Changes to an antibody Fv against a Streptomyces peptidoglycan-binding protein

The target was a peptidoglycan-binding protein from Streptomyces: MPAPPENVYVVKPGDYLAVIARRLNVDWQDLAKVNGLRPPYTILPGQELVIPEAANGGREAPPYPGAGAFVIGRTNPAVVTLDEGLIRGGWTRHHDGNGYQKGPRFTEYTRRNVSDFQRSRPELRADPDGYPGPLTWKLLLS

The starting Fv was: VH: DVQLQESGPSLVKPSQTLSLTCSVTGDSITSGIWSWIRKFPGNRLEYMGYVDDIGRTLYNPSLKSRISITRDTSKNQYYLDLNSVTTEDTATYYCANLVDNYWGQGTLVTVSA VL: DIVLTQSPATLSVTPGNSVSLSCRASQSIKNRFHWYQQKSHESPRLLIKAATELVSGIPSRFSGSGSGTDFTLSINSVETEDFGMYFCQQYFSMPFTFGGGTKLEIK

Structure prediction before any mutation:
Amino acid sequence: MPAPPENVYVVKPGDYLAVIARRLNVDWQDLAKVNGLRPPYTILPGQELVIPEAANGGREAPPYPGAGAFVIGRTNPAVVTLDEGLIRGGWTRHHDGNGYQKGPRFTEYTRRNVSDFQRSRPELRADPDGYPGPLTWKLLLS
Amino acid sequence: DVQLQESGPSLVKPSQTLSLTCSVTGDSITSGIWSWIRKFPGNRLEYMGYVDDIGRTLYNPSLKSRISITRDTSKNQYYLDLNSVTTEDTATYYCANLVDNYWGQGTLVTVSA
Amino acid sequence: DIVLTQSPATLSVTPGNSVSLSCRASQSIKNRFHWYQQKSHESPRLLIKAATELVSGIPSRFSGSGSGTDFTLSINSVETEDFGMYFCQQYFSMPFTFGGGTKLEIK
């Protein structure tokens, strides 16, 4: 009668819990926990797995605010969110000598720290200009 | 109605420290990025550095061992100190907020023995 | 540092004619680029922001084009108040840098 929730994965022949978790970008232990799976973590084709919503490996980035949010010297609330991701990931080595501080102002230090993140990722390193595009935003804040 | 005004000596001797004040009216220096720029004889402009709304600084690397930009929020002023000057530091010095497009009138500082 | 090269150094024009001023960056700076005018004994005046956006209060005979490395300021039907120096500036990365200027003078 009810359609399955949009957060359900149907197990396919040959699926294994760790592979499913990797494809869904979630922690396999969280996937097991939410679905009541215990060792040996057996799953069967056709079985419905609830996809966990909130884990570090499953964190969903907020919507990308547009490139106009990021101009040296200008303020935007999205920069606070960007800085939270930089700090969480340890992308903070560029600062004025008093440690990296989060805030709404996009600075040259912000740009250099984003560039460090971009250089760390094969998906981003072709143009590590320190200005977050949609992919930088998604990868940093997921 | 935001105004920036440079003040300080017009003549400085080599090896001394060049010290300038920017007085800001119509806006608070605790909001924005407050810069120093200089224009050499021959029309070359050089960005020197800034102090921002929470007191962070960034300096042009060509000047970093000699430059200091500070502020006094109670007077709504920010300052340039440039150490160990030579005749090559002769220029017109501007204070500016480039993001909000405010410029001072500029002050000529001559470095001469 | 990102070098901005302006050409020509001097441009002589009769009022009523149109001109274009060039600025070339040593690397891509996307659209993080401004045009300024500076008349004798005045501070710089922002004309065009973000390479193409006309600043409020600037006459519509001014326009900017380009992105990446090549930028152009166009003045359609030059007026006598337009004579003076023109500088380009990048704000892509610190330190910000300026071009060497183009002097627009009466022919």
């Amino acid at each position: 009668m009810p359609a399955p929730p949009e957060n359900v994965y149907v197990v396919k022949p040959g699926d294994y819990l760790a592979v499913i978790a990797r494809r869904l970008n979630v922690d396999w232990q969280d996937l097991a926990k939410v679905n009541g799976l215990r060792p040996p973590y057996t799953i069967l084709p056709g079985q419905e797995l609830v996809i966990p919503e909130a884990a570090n490996g499953g964190r969903e980035a907020p919507p990308y605010p547009g490139a106009g949010a990021f101009v040296i010297g200008r303020t935007n609330p999205a920069v606070v969110t960007l800085d939270e991701g930089l700090i969480r990931g340890g992308w903070t080595r560029h600062h004025d000598g008093n440690g990296y501080q989060k805030g709404p102002r996009f600075t040259e230090y912000t740009r250099r720290n984003v560039s460090d993140f971009q250089r760390s990722r094969p998906e981003l390193r072709a143009d590590p200009d320190g200005y977050p595009g949609p992919l930088t935003w998604k990868l940093l804040l997921s | 109605d935001v105004q920036l005004q440079e003040s300080g000596p017009s003549l400085v001797k080599p090896s001394q420290t060049l010290s300038l004040t920017c007085s800001v009216t119509g806006d608070s220096i605790t909001s924005g990025i407050w810069s120093w720029i200089r224009k050499f004889p021959g029309n070359r402009l050089e960005y020197m550095g800034y102090v921002d709304d929470i007191g962070r600084t960034l300096y042009n690397p060509s000047l970093k061992s000699r430059i200091s930009i500070t502020r006094d929020t109670s007077k709504n002023q920010y300052y340039l100190d440039l150490n160990s000057v030579t005749t090559e530091d002769t220029a017109t010095y501007y204070c500016a907020n480039l993001v909000d497009n405010y410029w001072g009138q500029g002050t000529l500082v001559t470095v001469s023995a | 540092d990102i070098v901005l090269t302006q050409s020509p150094a001097t441009l002589s024009v009769t009022p009523g004619n149109s001109v274009s001023l060039s600025c070339r960056a040593s690397q891509s700076i996307k659209n993080r680029f401004h045009w300024y005018q500076q008349k004798s004994h005045e501070s710089p005046r922002l004309l065009i922001k973000a390479a193409t956006e006309l600043v409020s209060g600037i006459p519509s005979r001014f326009s900017g084009s380009g992105s990446g490395t090549d930028f152009t300021l166009s003045i359609n039907s030059v007026e006598t108040e337009d004579f003076g120096m023109y500088f380009c500036q990048q704000y892509f990365s610190m330190p910000f840098t300026f071009g060497g200027g183009t002097k627009l003078e009466i022919k």

Residues were numbered sequentially along each chain, with H: marking the heavy chain, L: the light chain and no prefix the target. All structures and effects came from comparing computed predictions, and none was measured.

Trial 1. The variant with H:L58->H and L:F92->L was predicted to bind much less strongly than the starting design. H:L58, in CDR-H2, had rested against target E108 and Y109, whereas histidine kept only E108. In CDR-L3, L:L92 preserved the packing and backbone hydrogen bond with Y131 but lost the ring's contact with D129. Reduced packing at either site may have been responsible.

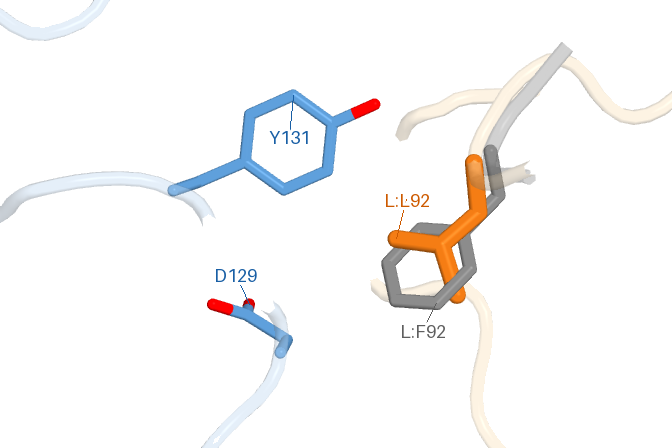
L:F92->L beside target D129 and Y131, with the old side chain in gray, the new one in orange and target residues in blue. Here and below, any dashes link polar atoms that lie close in one sampled model; some don't hold up in repeat predictions, and the text doesn't count them.

Trial 2. With H:I33->K and H:Y50->V made, binding was expected to be far poorer. H:I33, in CDR-H1, had lain against G73 and R105, while H:Y50 had only grazed T107 and E108. The variant could not be placed reliably, so repulsion between the new lysine and R105 remained a conjecture.

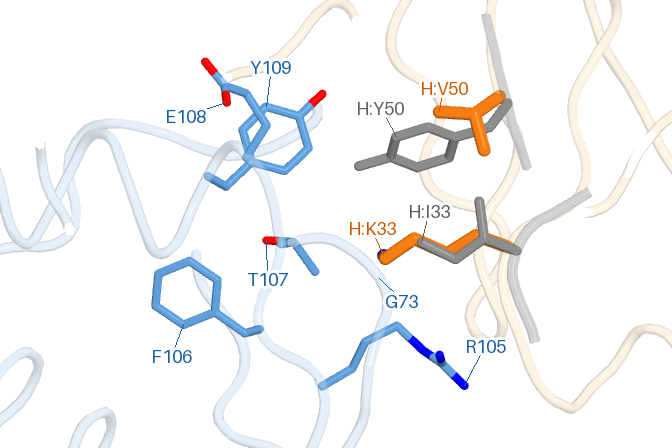
H:I33->K and H:Y50->V overlaid on the earlier pose, near target G73, R105, T107 and E108.

Trial 3. The model suggested that H:L58->N with L:M94->N left affinity much lower than before. L:N94 retained methionine's packing and backbone hydrogen bond with E108, but H:N58 scarcely reached E108 and Y109. A small polar amide was probably a poor substitute for leucine against the tyrosine ring.

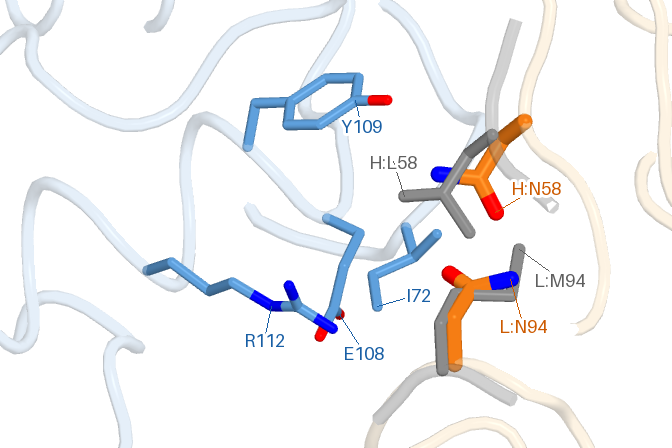
L:M94->N and H:L58->N with target I72, E108, Y109 and R112.

Trial 4. Incorporating H:I33->Y and L:S93->Y was predicted to reduce affinity sharply. The isoleucine had contacted G73 and R105, and the serine had lightly brushed I72, E108 and R111. No dependable complex emerged, leaving it unclear whether either bulky ring crowded its site.

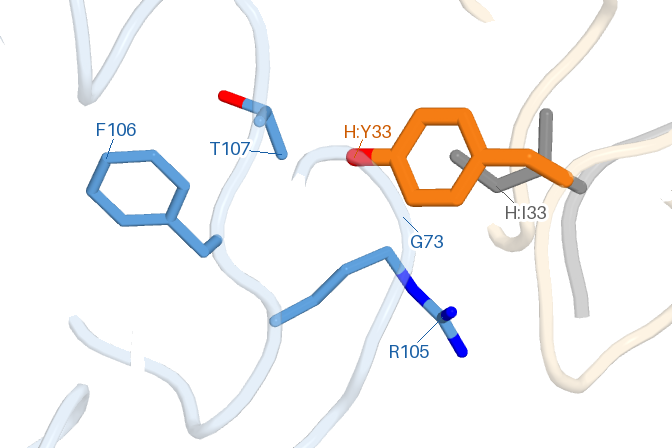
H:I33->Y near target G73, R105, F106 and T107.

Trial 5. The variant with H:R56->Y and H:V99->A was expected to bind much less strongly. H:R56 had lain against D96, close to the like charge of R105; tyrosine instead met G99 and Q101 and hydrogen-bonded to the latter. In CDR-H3, alanine exchanged valine's packing on G73 for a backbone hydrogen bond to R74. These reasonable-looking exchanges did not explain so large a loss.

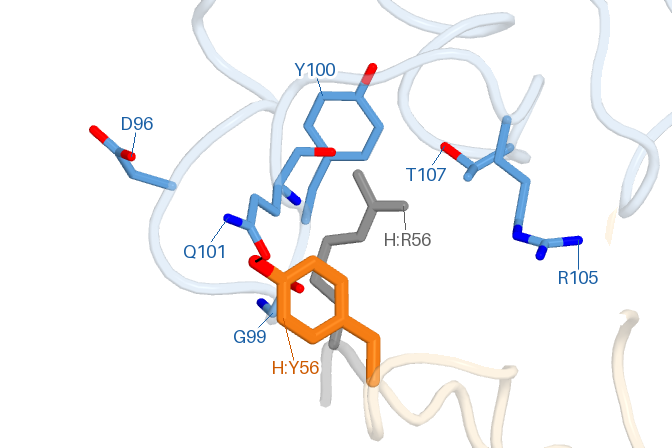
H:R56->Y among target D96, G99, Q101 and R105.

Trial 6. When H:D53->Q and L:K30->N were made, computed binding was far poorer. H:D53 had formed a salt bridge with R105, and L:K30, in CDR-L1, had done so with D127 and D129. The variant's position was uncertain, but neutral amides could not supply either charge pairing, a plausible cause of the decline.

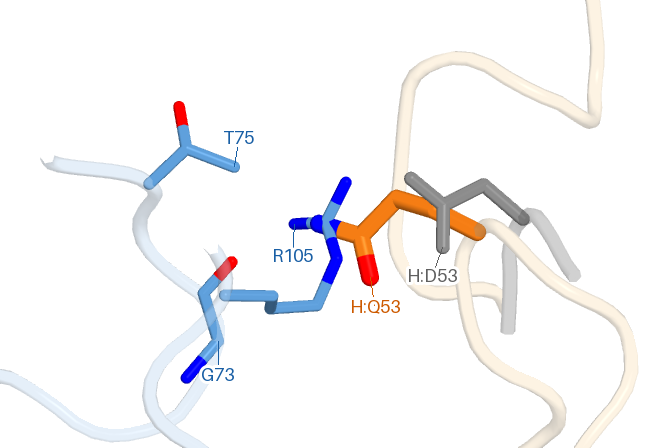
H:D53->Q superposed on the earlier pose, with target G73, T75 and R105.

Trial 7. Modelling indicated that H:D53->W with H:L58->D left affinity much lower. Tryptophan removed the acidic partner of R105, and aspartate put a negative charge where leucine had touched E108 and Y109. Either could have been unfavorable, although there was no trustworthy pose to inspect.

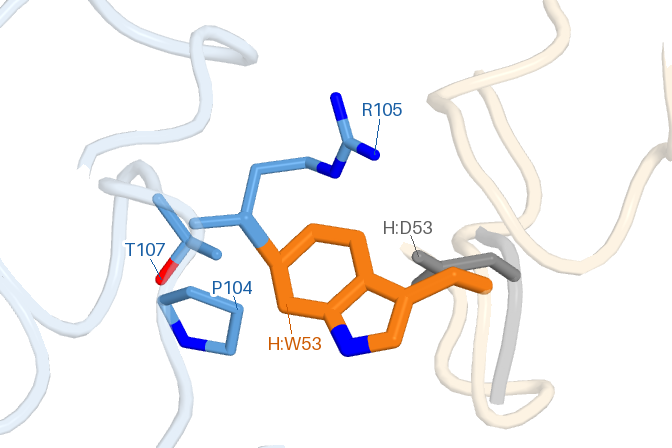
H:D53->W beside target P104, R105 and T107.

Trial 8. Incorporating L:S93->E and L:F96->W was predicted to boost affinity greatly. Where serine had made only glancing contacts, L:E93 formed a salt bridge with R111, despite the nearby negative charge of E108. L:W96 packed against I72 as phenylalanine had, and L:M94 now reached I72 too, while H:L58 lost E108. The charge pair, the larger ring or both may have helped. This variant replaced the start as the working design.

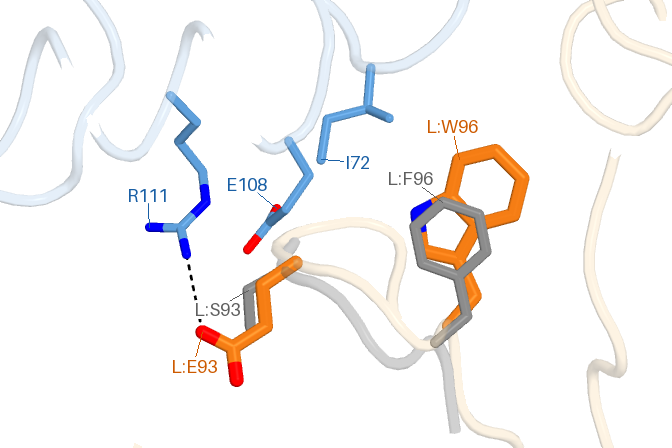
L:S93->E and L:F96->W with target I72, E108 and R111.

Trial 9. The variant with H:D52->Q and L:M94->T was predicted to bind much less strongly than the working design. H:D52 had only skirted R105, whereas L:M94 had lain against I72 and E108, with a backbone hydrogen bond to the latter. Short, branched threonine perhaps lacked methionine's reach, but the complex was too uncertain to tell.

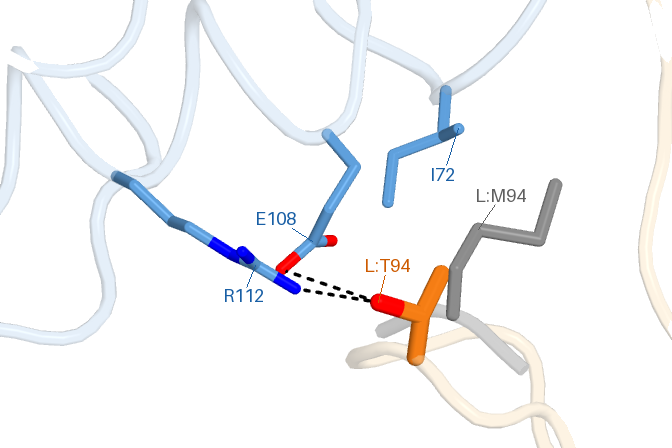
L:M94->T near target I72, E108 and R112.

Trial 10. With H:Y50->P and the reversion L:E93->S made, binding was expected to be better. H:Y50 had hardly touched T107, and proline made no persistent target contact. L:S93 rested against R111 without the salt bridge, which thus appeared dispensable here. H:T57 gained a backbone hydrogen bond to Y109 and H:L58 regained E108, although L:R32 lost its packing on Y131 and L:M94 that on I72. Proline may have acted indirectly by reseating CDR-H2. Both changes entered the working design.

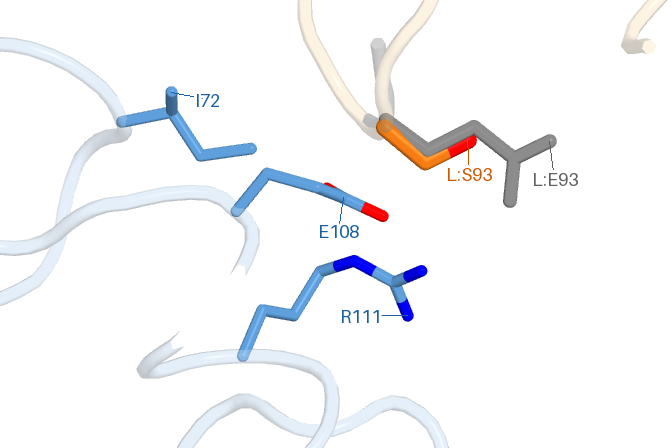
L:E93->S with target I72, E108 and R111.

Trial 11. The model suggested that H:I33->M with L:Y91->Q left affinity higher than before. Methionine kept G73 but released R105, against which H:D52 and H:D53 now packed. L:Q91 gave up tyrosine's contact with V71 and only grazed I72 and Y131, while L:R32 regained Y131. A backbone hydrogen bond between H:V99 and R74 was lost, as was L:S93 packing on R111. Closer seating of R105 against the aspartates may have outweighed these losses. Both changes were carried forward.

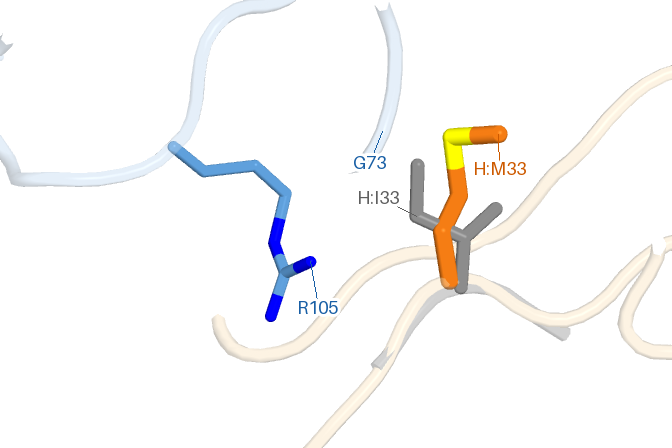
H:I33->M beside target G73 and R105.

Trial 12. The variant with H:D52->E and L:F92->Y was computed to bind much less strongly. L:Y92 reproduced phenylalanine's contacts with D129 and Y131. H:E52, however, lost hold of R105, and H:D53 lost its packing and salt bridge there, while H:G32 and H:I54 picked up contacts with that arginine. The longer acid probably disturbed this site despite conserving its charge.

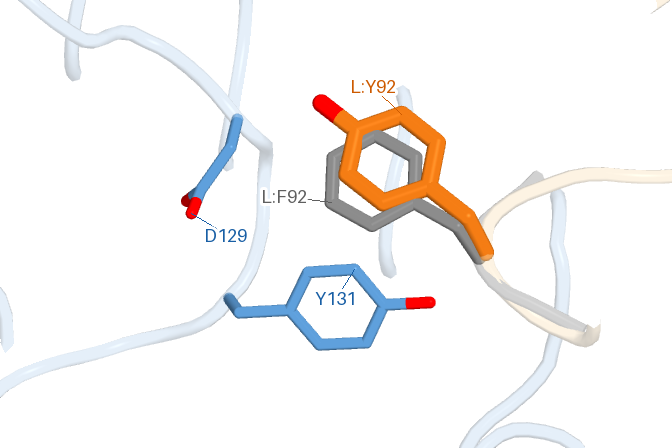
L:F92->Y with target D129 and Y131.

Trial 13. When H:T57->L and L:R32->I were made, predicted binding was far poorer. H:L57 lay against Y109 in place of threonine's backbone hydrogen bond. L:I32 still touched Y131 but lacked arginine's hydrogen bond to the F70 backbone. H:D52 left R105 to hydrogen-bond with Y109, and the H:D53 salt bridge disappeared. Nonpolar packing apparently did not compensate for the lost polar interactions.

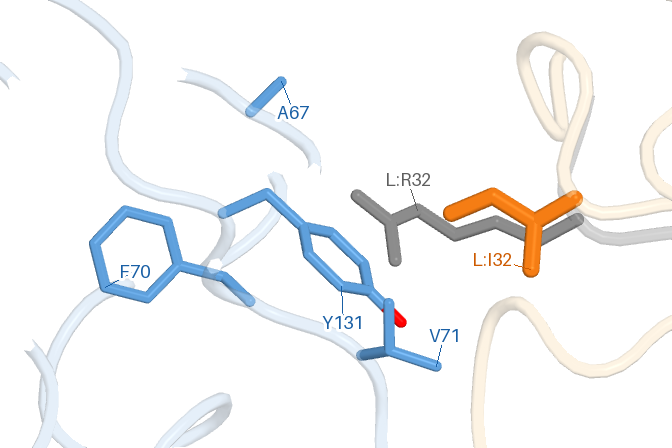
L:R32->I near target A67, F70, V71 and Y131.

Trial 14. Modelling indicated that H:D52->E with H:L58->A left affinity much lower. Glutamate again lost aspartate's contact with R105, and alanine retained Y109 but not E108. Neighboring H:D53, H:I54 and H:R56 also lost packing on R105, Q101 and D96, respectively, suggesting a general loosening of CDR-H2.

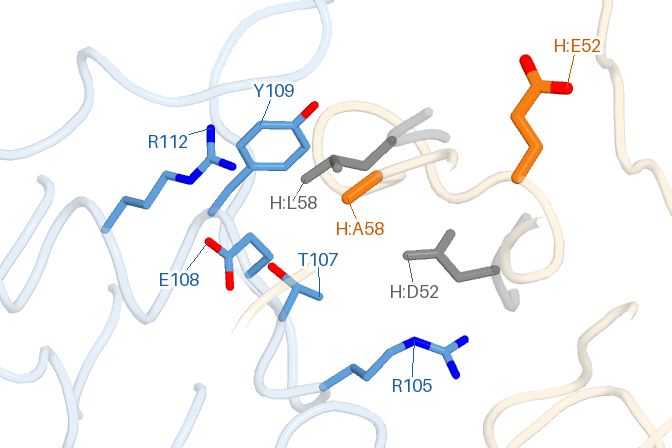
H:L58->A and H:D52->E with target R105, E108 and Y109.

Trial 15. Incorporating H:D52->Q and H:L58->F was expected to reduce affinity markedly. Glutamine removed a negative charge beside R105, and phenylalanine added bulk where leucine had fitted against E108 and Y109. No reliable pose was obtained, and the two effects could not be separated.

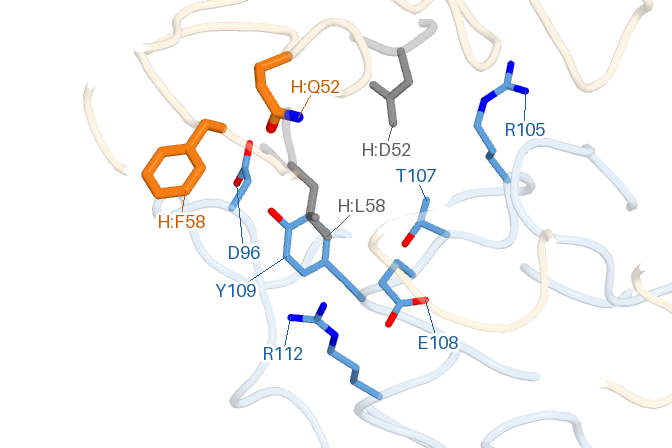
H:D52->Q and H:L58->F overlaid on the earlier pose, near target R105, E108 and Y109.

Trial 16. The variant with L:K30->Y and L:M94->H was predicted to bind much less strongly. Tyrosine lacked the charge that had paired lysine with D127 and D129, and histidine put a rigid ring where flexible methionine had met E108. Either might have mattered, but the variant's placement was unresolved.

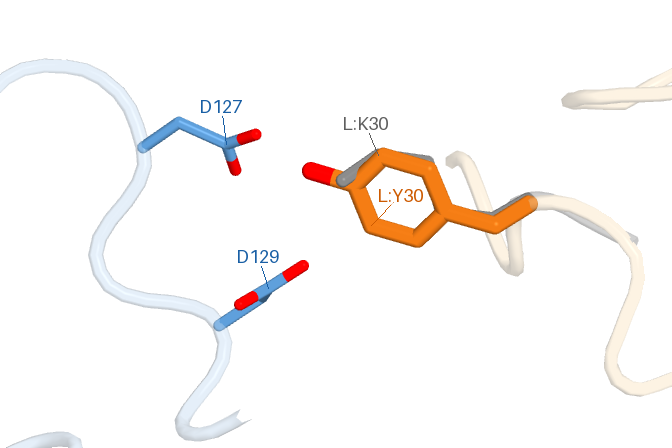
L:K30->Y superposed on the earlier pose, with target D127 and D129.

The best design overall was the working design from trial 11, carrying H:I33->M, H:Y50->P, L:Y91->Q and L:F96->W. Its interface was modelled with confidence, and it was predicted to bind far better than the start. Its sequence was: VH: DVQLQESGPSLVKPSQTLSLTCSVTGDSITSGMWSWIRKFPGNRLEYMGPVDDIGRTLYNPSLKSRISITRDTSKNQYYLDLNSVTTEDTATYYCANLVDNYWGQGTLVTVSA VL: DIVLTQSPATLSVTPGNSVSLSCRASQSIKNRFHWYQQKSHESPRLLIKAATELVSGIPSRFSGSGSGTDFTLSINSVETEDFGMYFCQQQFSMPWTFGGGTKLEIK

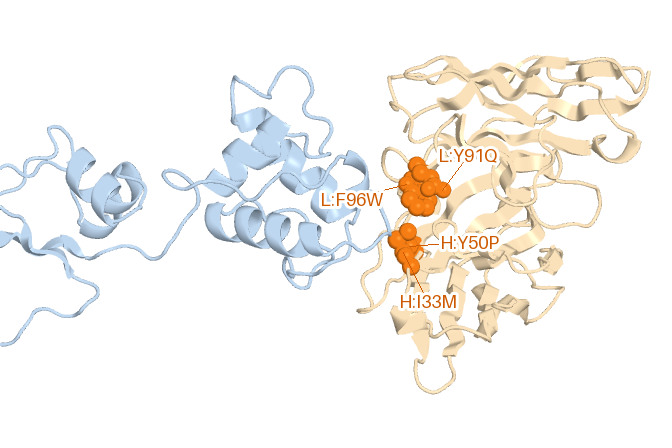
The whole final complex, with the target in pale blue, the binder in pale orange and side chains differing from the start as orange spheres.

Because changes were made in pairs, preferences at single positions remained inferences. The predictions favored complementary charges: short aspartates at H:52 and H:53 around target R105, and lysine at L:30 facing D127 and D129. They also favored keeping the hydrogen bond from L:R32 to F70 and the backbone hydrogen bond between H:T57 and Y109. Nonpolar side chains supplied much of the remaining interface, with H:M33 and H:V99 on G73, H:L58 on E108 and Y109, L:F92 on D129 and Y131, L:M94 on E108 and L:W96 on I72. The tyrosines at H:50 and L:91 were replaceable.

The predictions disfavored variants that neutralized the charges at H:52, H:53 or L:30, lengthened the acid at H:52, or put lysine or tyrosine at H:33. The same held for those that exchanged L:M94 for a more polar residue, or H:L58 for a polar, smaller or aromatic one.